Student: The target is a DUF4375 domain-containing protein from Cyanobacteriota: MNLTAEKNITFEEAISLTENFINQISQLSEEKKETIVSCLVLSENGARGFFVTYLTSDNAMVDQKSSGIIEGLKTSPEIVSELLVKNIAMSTAMKITHERNENLEMSEKSARVTQRSLNLIQELSMPQIEEKIALLLNTIKEEKGIYQEFLVRWGYDQEQKQSIMDILR

The starting minibinder is: SLRERIARLLSRIRQLIDPVDRALAARARRGDRDRARTRDARSLRRKLERLYRRVERARDRREVRRAEKTYSKLFYYFFYIVPF

In silico complex, binder last:
């Protein structure tokens, strides 16, 4: 099975490739995991498909620490840091949305995505992540900055913004 | 009840379709030429419409449960397509 992504990969192709990767994860060497993940996150489409699939997976193996996955993610630090920071904001806000709609299953799934993202951030220890977190928090506080359009587009209210700050501080 | 569960799911699907349509309209007005994101949003829109029709036709709890699983997956896809 070819688990190596091409640079022109579509979002849907990246999802399928990541599903296959996860299904084989216990059989892959750390070196092979690094190769597969680095190819997936080489492009924004690949990275989005990887994260949406990996972070929402019901396979508990994704919660195991993997040096290969971490090193693979580090090969695209700008794309990975941007997606992880935005993902925590979105999944934290969505947890609240699902609670308000009494959708407890989706609320719990959103919380799991947040926790998985936080675990990755801790393992990555990338300065790009720290920088983007600081920019997001400042944007929330000052109501202006590079994340303002992102926050306005989603219509995050004060409770959701506060929860994002609490999780990321 | 089954009828209430169906109505709730239809409402949730509509709630995703509306912001997808707004995002597509906004991209068209700006002349945004990110073809990959526009293609993915259009694909998501089609999948949501198909799911809506499936739920309208659902006749038992098994069909509704399968549709709810599809909804959960498409909600996460929306999460990574539309906000960007």
């Amino acid at each position: 099975m070819n688990l190596t992504a091409e640079k022109n990969i579509t979002f849907e192709e990246a999802i399928s490739l990541t599903e296959n990767f996860i299904n084989q994860i216990s059989q892959l060497s750390e070196e092979k995991k690094e190769t597969i993940v680095s190819c997936l996150v080489l492009s924004e489409n690949g990275a989005r498909g990887f994260f949406v699939t990996y972070l929402t997976s019901d396979n508990a193996m994704v919660d195991q620490k993997s040096s290969g996955i971490i090193e693979g993610l580090k090969t695209s630090p700008e794309i990975v840091s941007e997606l992880l920071v935005k993902n925590i904001a979105m999944s934290t806000a969505m947890k609240i949305t699902h609670e308000r709609n009494e959708n407890l299953e989706m609320s719990e799934k959103s919380a799991r995505v947040t926790q998985r993202s936080l675990n990755l951030i801790q393992e990555l220890s990338m300065p790009q992540i720290e920088e983007k977190i600081a920019l997001l928090l400042n944007t929330i506080k000052e109501e202006k900055g590079i994340y303002q359009e992102f926050l306005v587009r989603w219509g995050y209210d004060q409770e959701q913004k506060q929860s994002i700050m609490d999780i990321l501080r | 009840s089954l009828r209430e569960r169906i109505a709730r799911l239809l409402s949730r699907i509509r709630q995703l379709i509306d912001p997808v349509d707004r995002a597509l309209a906004a991209r068209a007005r700006r002349g945004d030429r990110d073809r990959a994101r526009t293609r993915d949003a259009r694909s998501l829109r089609r999948k949501l419409e198909r799911l809506y029709r499936r739920v309208e036709r659902a006749r038992d709890r098994r069909e509704v449960r399968r549709a709810e699983k599809t909804y959960s997956k498409l909600f996460y896809y929306f999460f990574y397509i539309v906000p960007f």

All structures and effects of swaps here come from computational prediction, not measurement.

In the first trial, is isoleucine in place of the binder's Asp40 a gain or a loss for binding?

Tutor: A predicted loss. Asp40 rests against the target's Phe11, and with isoleucine the binder cannot be placed reliably, so contacts cannot explain why. The starting design remains the baseline.

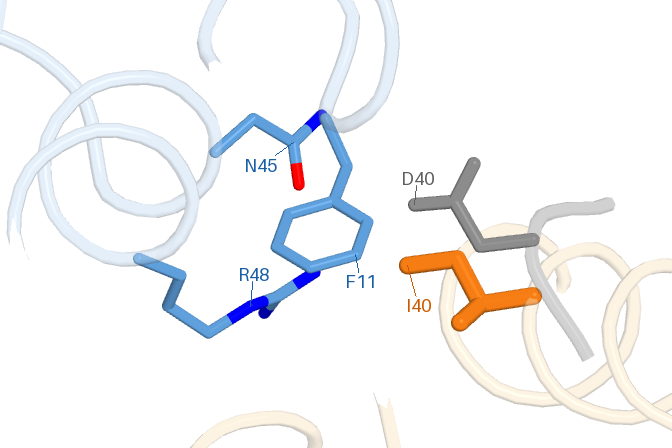
Isoleucine in place of Asp40, with the old side chain gray, the new one orange, and target residues Phe11, Asn45 and Arg48 blue. Each close-up shows one of several predicted models, with close polar atoms joined by dashes; some don't hold up in repeat predictions, and the text doesn't count them.

Student: What is the expected effect of threonine in place of Ala36?

Tutor: Essentially none. Alanine, on the binder's second helix, only grazes the target's Asn45. Threonine sits against it more fully, but that alone seems to add little, and the baseline stays.

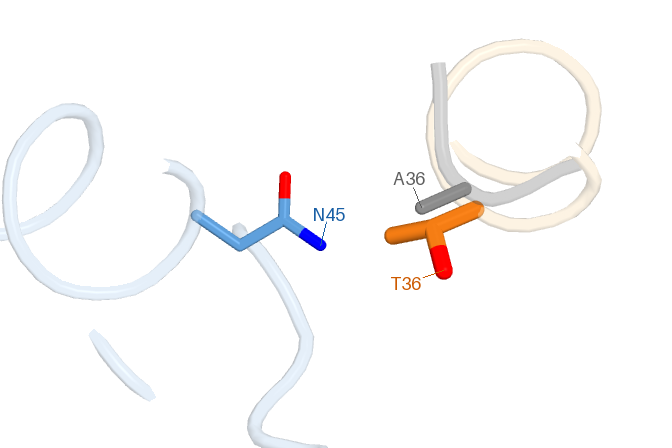
Threonine in place of Ala36, with the target's Asn45.

Student: What happens if we go with valine in place of Phe75?

Tutor: Predicted binding gets weaker. From the binder's third helix, the ring lies against the target's Met94, His98 and Met106. Valine keeps only Met106, probably because it is too short to span the patch.

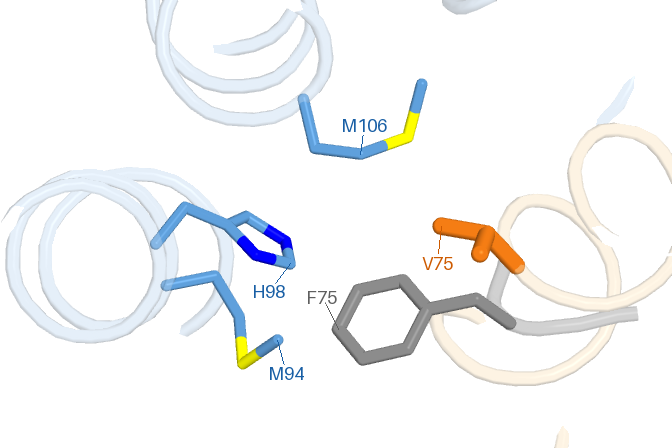
Valine in place of Phe75, with the target's Met94, His98 and Met106.

Student: Is lysine in place of Asp40 likely to be harmful?

Tutor: Yes, it is predicted to be very harmful. Aspartate touches the target's Phe11, while the lysine variant has no dependable placement. Since isoleucine also loses, the site may prefer a small acidic residue, with charge reversal especially costly.

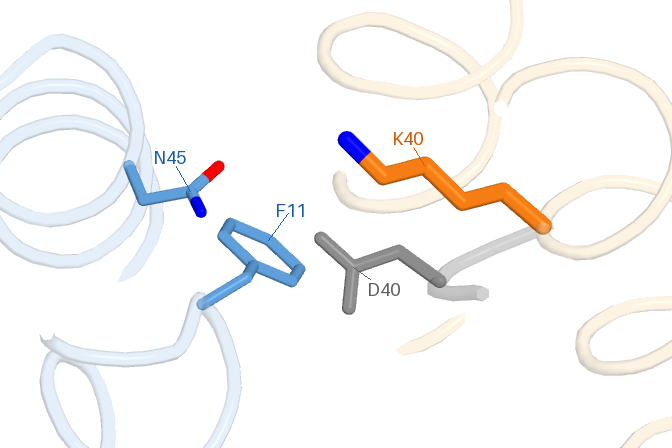
Lysine in place of Asp40, with the target's Phe11 and Asn45.

Student: Tell me if phenylalanine in place of Tyr80 compromises binding.

Tutor: Yes, modelled binding is compromised. The ring still nestles against the target's Phe11, Phe51 and Val52 and a backbone hydrogen bond to Arg48 appears, but the hydrogen bond to Asn87 goes. The binder's Ser72 and Phe84 also lose touch with target Met106 and Arg48, respectively. The hydroxyl seems useful in this setting.

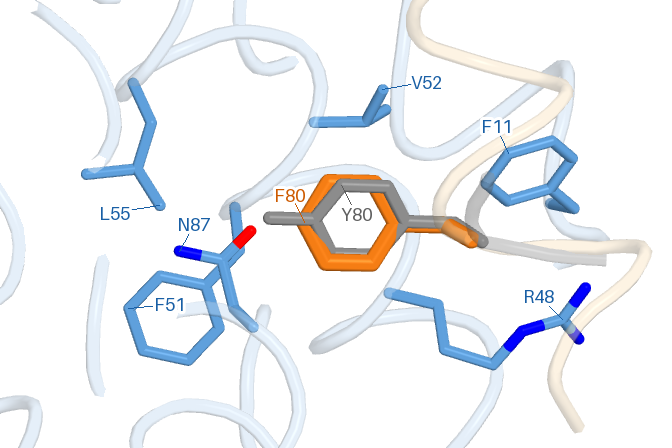
Phenylalanine in place of Tyr80, with the target's Phe11, Arg48, Phe51, Val52 and Asn87.

Student: Is leucine in place of Tyr76 a gain or a loss?

Tutor: A loss, by the prediction. Tyrosine reaches the target's Thr56 and Val113, leucine only Thr56. The binder's Tyr77 and Tyr80 also slip from target Val52 and Arg48, and new contacts elsewhere do not compensate. A ring may be needed to fill this space.

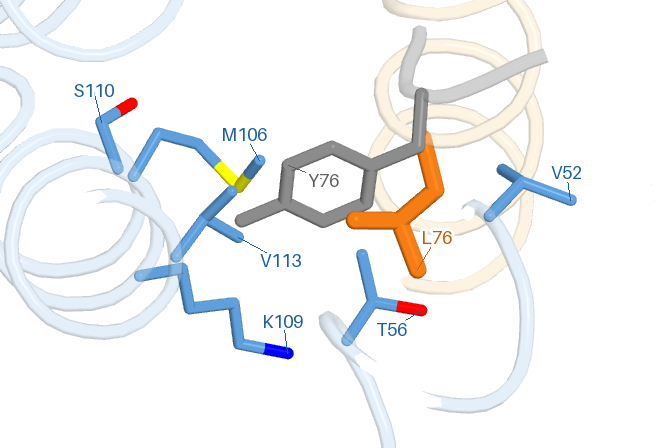
Leucine in place of Tyr76, with the target's Val52, Thr56, Met106 and Val113.

Student: What should I expect from lysine in place of Arg39?

Tutor: It is expected to diminish binding. Arginine leans on the target's Thr10, whereas lysine finds no lasting partner, and contacts elsewhere with target Asn103, Met106 and Leu83 drop away. Both are positive, so arginine's reach and flat tip probably matter.

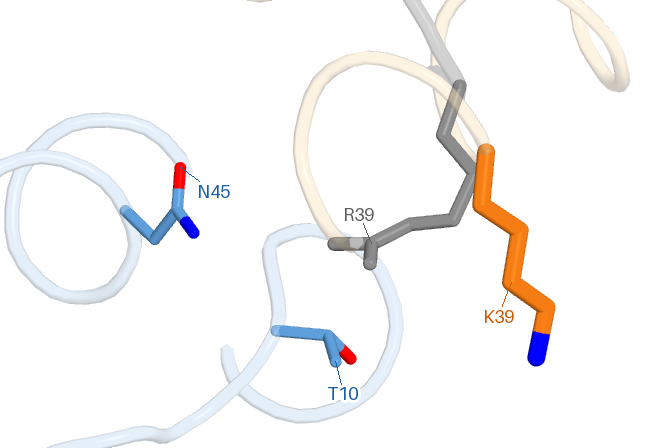
Lysine in place of Arg39, with the target's Thr10 and Asn45.

Student: What happens with leucine in place of the binder's Arg12, tyrosine in place of Lys47 and tyrosine in place of Phe84?

Tutor: Computed binding gets much weaker. In the baseline, Arg12 touches target Asn103, Lys47 forms a salt bridge with target Glu12, and Phe84 lies among target Arg48, Leu83, Lys86 and Met90. The variant has no trustworthy bound arrangement. Removing the salt bridge could contribute, but no single swap can be blamed.

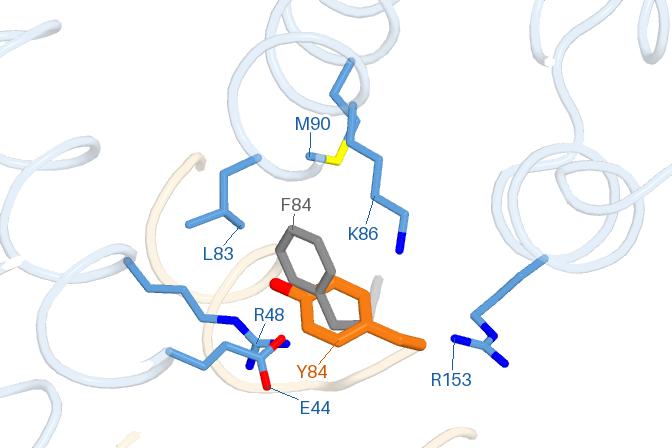
Tyrosine in place of Phe84, laid onto the earlier design's pose, with the target's Arg48, Leu83, Lys86 and Met90.

Student: Is methionine in place of Phe75 likely to hurt?

Tutor: Yes, it is predicted to. Methionine keeps the target's Met94 but gives up His98 and Met106. Together with the valine trial, this suggests that being hydrophobic is not enough, and that the patch suits a broad ring.

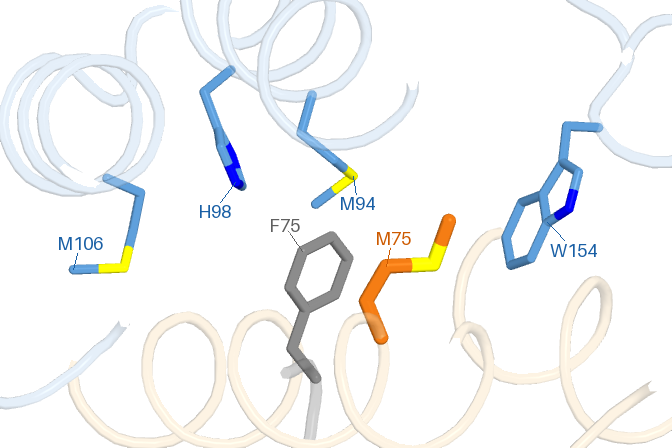
Methionine in place of Phe75, with the target's Met94, His98 and Met106.

Student: Tell me if aspartate in place of Ala36 compromises binding.

Tutor: It doesn't; it greatly strengthens predicted binding. Where alanine just brushes the target's Asn45, aspartate settles against it and forms a hydrogen bond. A carboxylate is a good acceptor for an amide, and threonine's contact without that bond brings no gain, so the bond is a likely reason. This becomes the baseline.

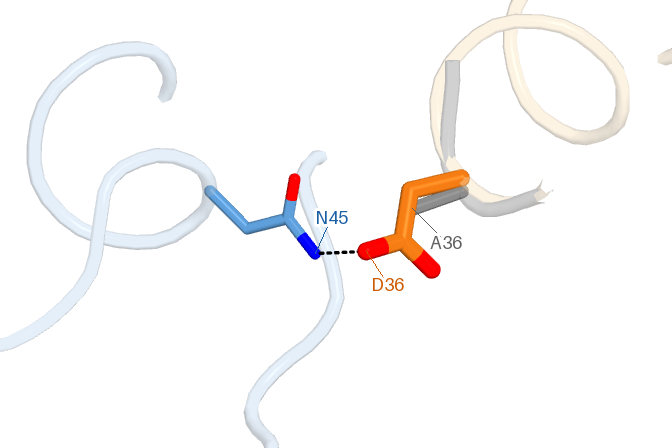
Aspartate in place of Ala36, with the target's Asn45.

Student: Is histidine in place of Tyr77 a gain or a loss?

Tutor: Seemingly neither; the prediction is a wash. Both rings meet the target's Phe11, Ile15 and Val52, so the smaller one appears to cover what matters. Tyr77 stays.

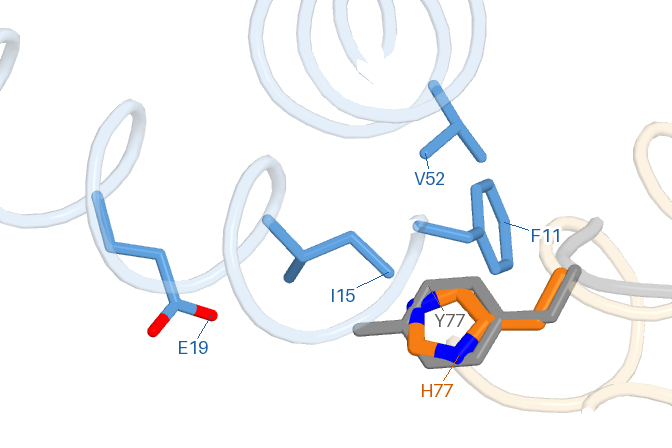
Histidine in place of Tyr77, with the target's Phe11, Ile15, Glu19 and Val52.

Student: What is the expected effect of phenylalanine in place of Tyr76?

Tutor: It is expected to enhance binding. In the current baseline, tyrosine touches the target's Thr56, Met106 and Val113 and hydrogen-bonds to Ser110. Phenylalanine gives up that bonding, keeps the other neighbours and adds target Met94 and Lys109, though the binder's Tyr80 leaves target Met90. Given the loss with leucine, this largely nonpolar site seems to value the ring above the hydroxyl. Phe76 is carried forward.

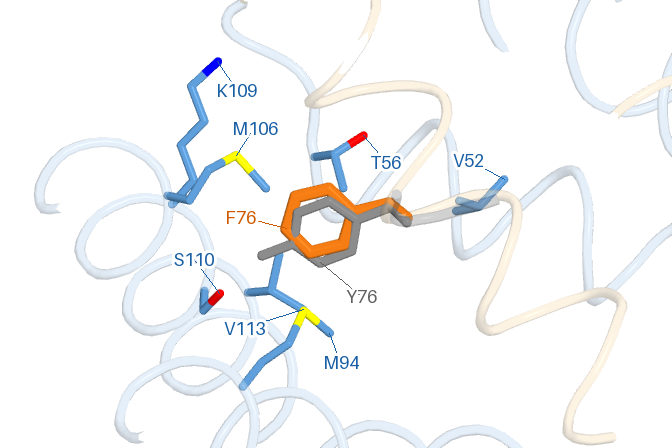
Phenylalanine in place of Tyr76, with the target's Thr56, Met94, Met106, Lys109, Ser110 and Val113.

Student: What happens with phenylalanine in place of Tyr80, valine in place of Pro83 and leucine in place of Phe84?

Tutor: Predicted binding improves. Phe80 keeps tyrosine's neighbours without its hydrogen bonds to target Arg48 and Asn87. Val83, like proline, rests on target Trp154. Leu84 holds the target's Lys86 and Met90 and trades its Leu83 for Asn87 and Phe150.

Phe80 alone is a loss in the starting design, so either the other swaps outweigh it or it suits its changed surroundings. None can be credited separately, and all three enter the baseline.

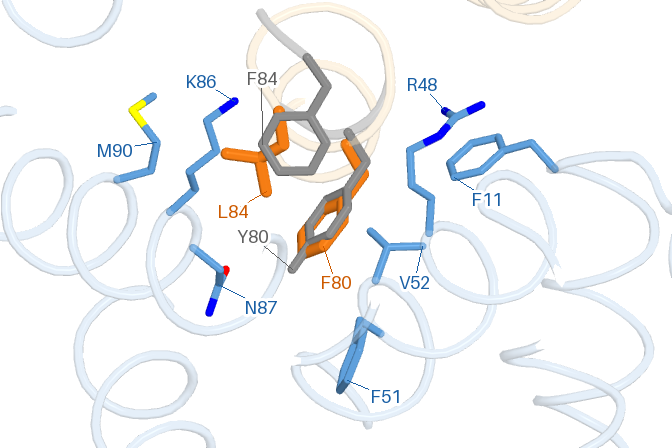
Phenylalanine in place of Tyr80 and leucine in place of Phe84, with the target's Phe11, Arg48, Phe51, Lys86, Asn87 and Met90.

Student: On this baseline, is histidine in place of Tyr77 likely to be harmful?

Tutor: No, it is again predicted to be neutral. Histidine keeps the target's Phe11, Ile15 and Val52, and a new contact between binder Ser72 and target Lys109 makes no evident difference. The baseline keeps tyrosine.

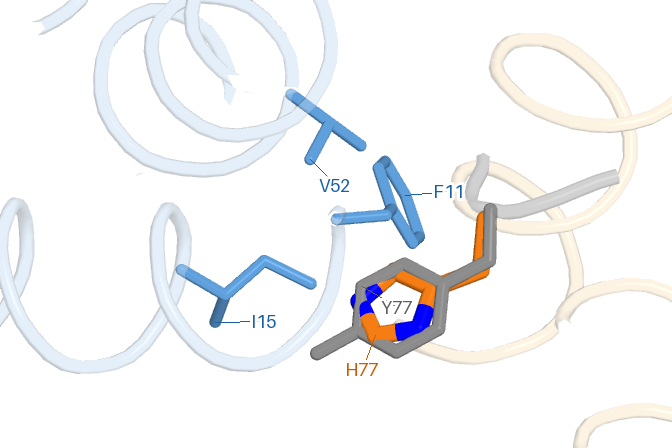
Histidine in place of Tyr77, with the target's Phe11, Ile15 and Val52.

Student: Tell me if binding is compromised by aspartate in place of Arg39, leucine in place of Phe80 and tyrosine in place of Leu84.

Tutor: Yes, severely, in the prediction. Asp39 loses the target's Thr10. Leu80 retains target Phe11 and Val52 but not Arg48, Phe51 or Asn87. Tyr84 shifts from target Asn87, Met90 and Phe150 toward Arg48 and Leu83. The binder's Asp36 also stops pressing against target Asn45, and a new salt bridge from binder Lys73 to target Glu19 is no rescue. Poorer filling around position 80 is plausible, but the swaps' effects cannot be separated.

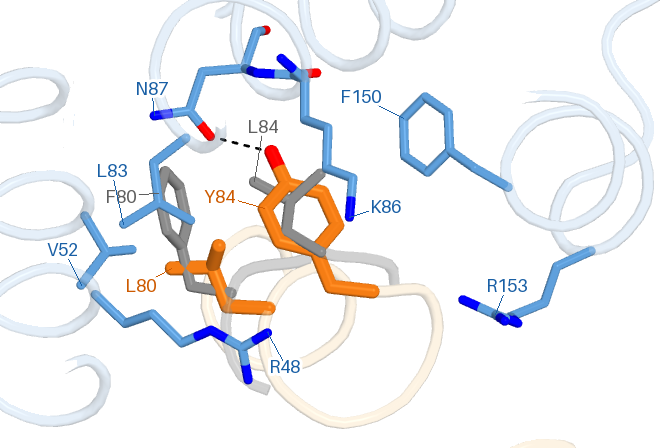
Tyrosine in place of Leu84 and leucine in place of Phe80, with the target's Arg48, Val52, Leu83, Lys86, Asn87 and Phe150.

Student: Is it a gain or a loss to put glutamate in place of Arg37, methionine in place of Phe78 and leucine in place of Val83?

Tutor: A predicted loss. Arg37 lies against the target's like-charged Arg48, so glutamate might seem a natural partner, yet it hardly reaches that residue. The binder's Met78 and Leu83 both keep target Trp154, and the leucine adds target Met90 and a backbone hydrogen bond to Arg153. However, binder Asp36, Asp40 and Val82 lose their packing against target Asn45, Phe11 and Trp154, respectively. That loosening may outweigh the gains, whichever swap causes it.

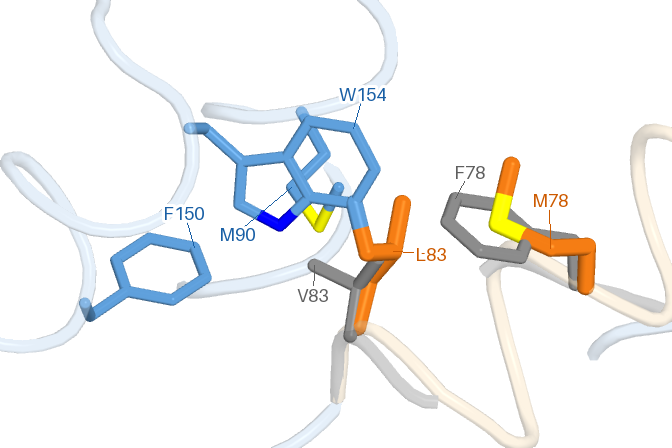
Leucine in place of Val83 and methionine in place of Phe78, with the target's Met90, Phe150 and Trp154.

Student: What effect is expected from methionine in place of Ser43?

Tutor: No real effect is expected. Serine hydrogen-bonds to the target's Glu12, while methionine lies against Glu12 and Phe11. The added packing may offset the lost bond, and Ser43 stays.

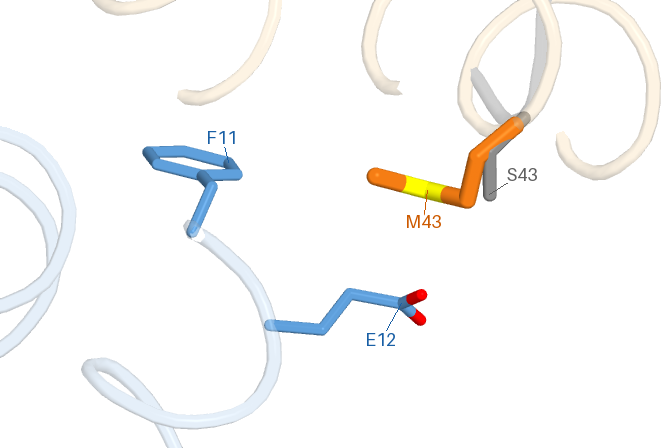
Methionine in place of Ser43, with the target's Phe11 and Glu12.

Student: Which design is best overall?

Tutor: The baseline carrying Asp36, Phe76, Phe80, Val83 and Leu84. It is predicted to bind far better than the start, with a confidently modelled interface.

Its sequence is: SLRERIARLLSRIRQLIDPVDRALAARARRGDRDRDRTRDARSLRRKLERLYRRVERARDRREVRRAEKTYSKLFFYFFFIVVL

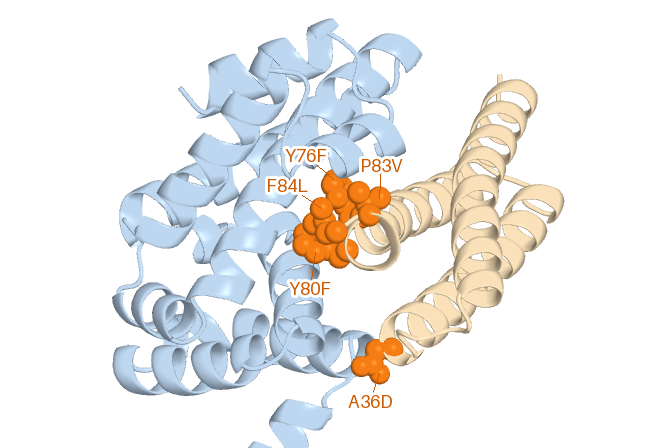
The whole final complex, with the target pale blue, the binder pale orange and the side chains that differ from the start as orange spheres.

Student: What does this target want from a binder?

Tutor: The predictions favor an aromatic face on the binder's third helix. Phe75 spans target Met94, His98 and Met106, and Phe76 does better than tyrosine beside target Thr56 and Val113. Position 77 accepts tyrosine or histidine, and a ring at 80 meets target Phe11, Phe51 and Val52. Phe80, Val83 and Leu84 are supported only as a set, with the latter two reaching target Trp154, Met90 and Phe150.

On the second helix they favor specific polar residues: above all aspartate at 36, hydrogen-bonded to target Asn45, along with arginine at 39 and aspartate at 40. Lys47 pairs with target Glu12, though its contribution is never isolated, and position 43 takes serine or methionine.

They argue against trading the rings at 75 and 76 for nonaromatic side chains, against isoleucine or especially lysine at 40, and against even the conservative lysine at 39.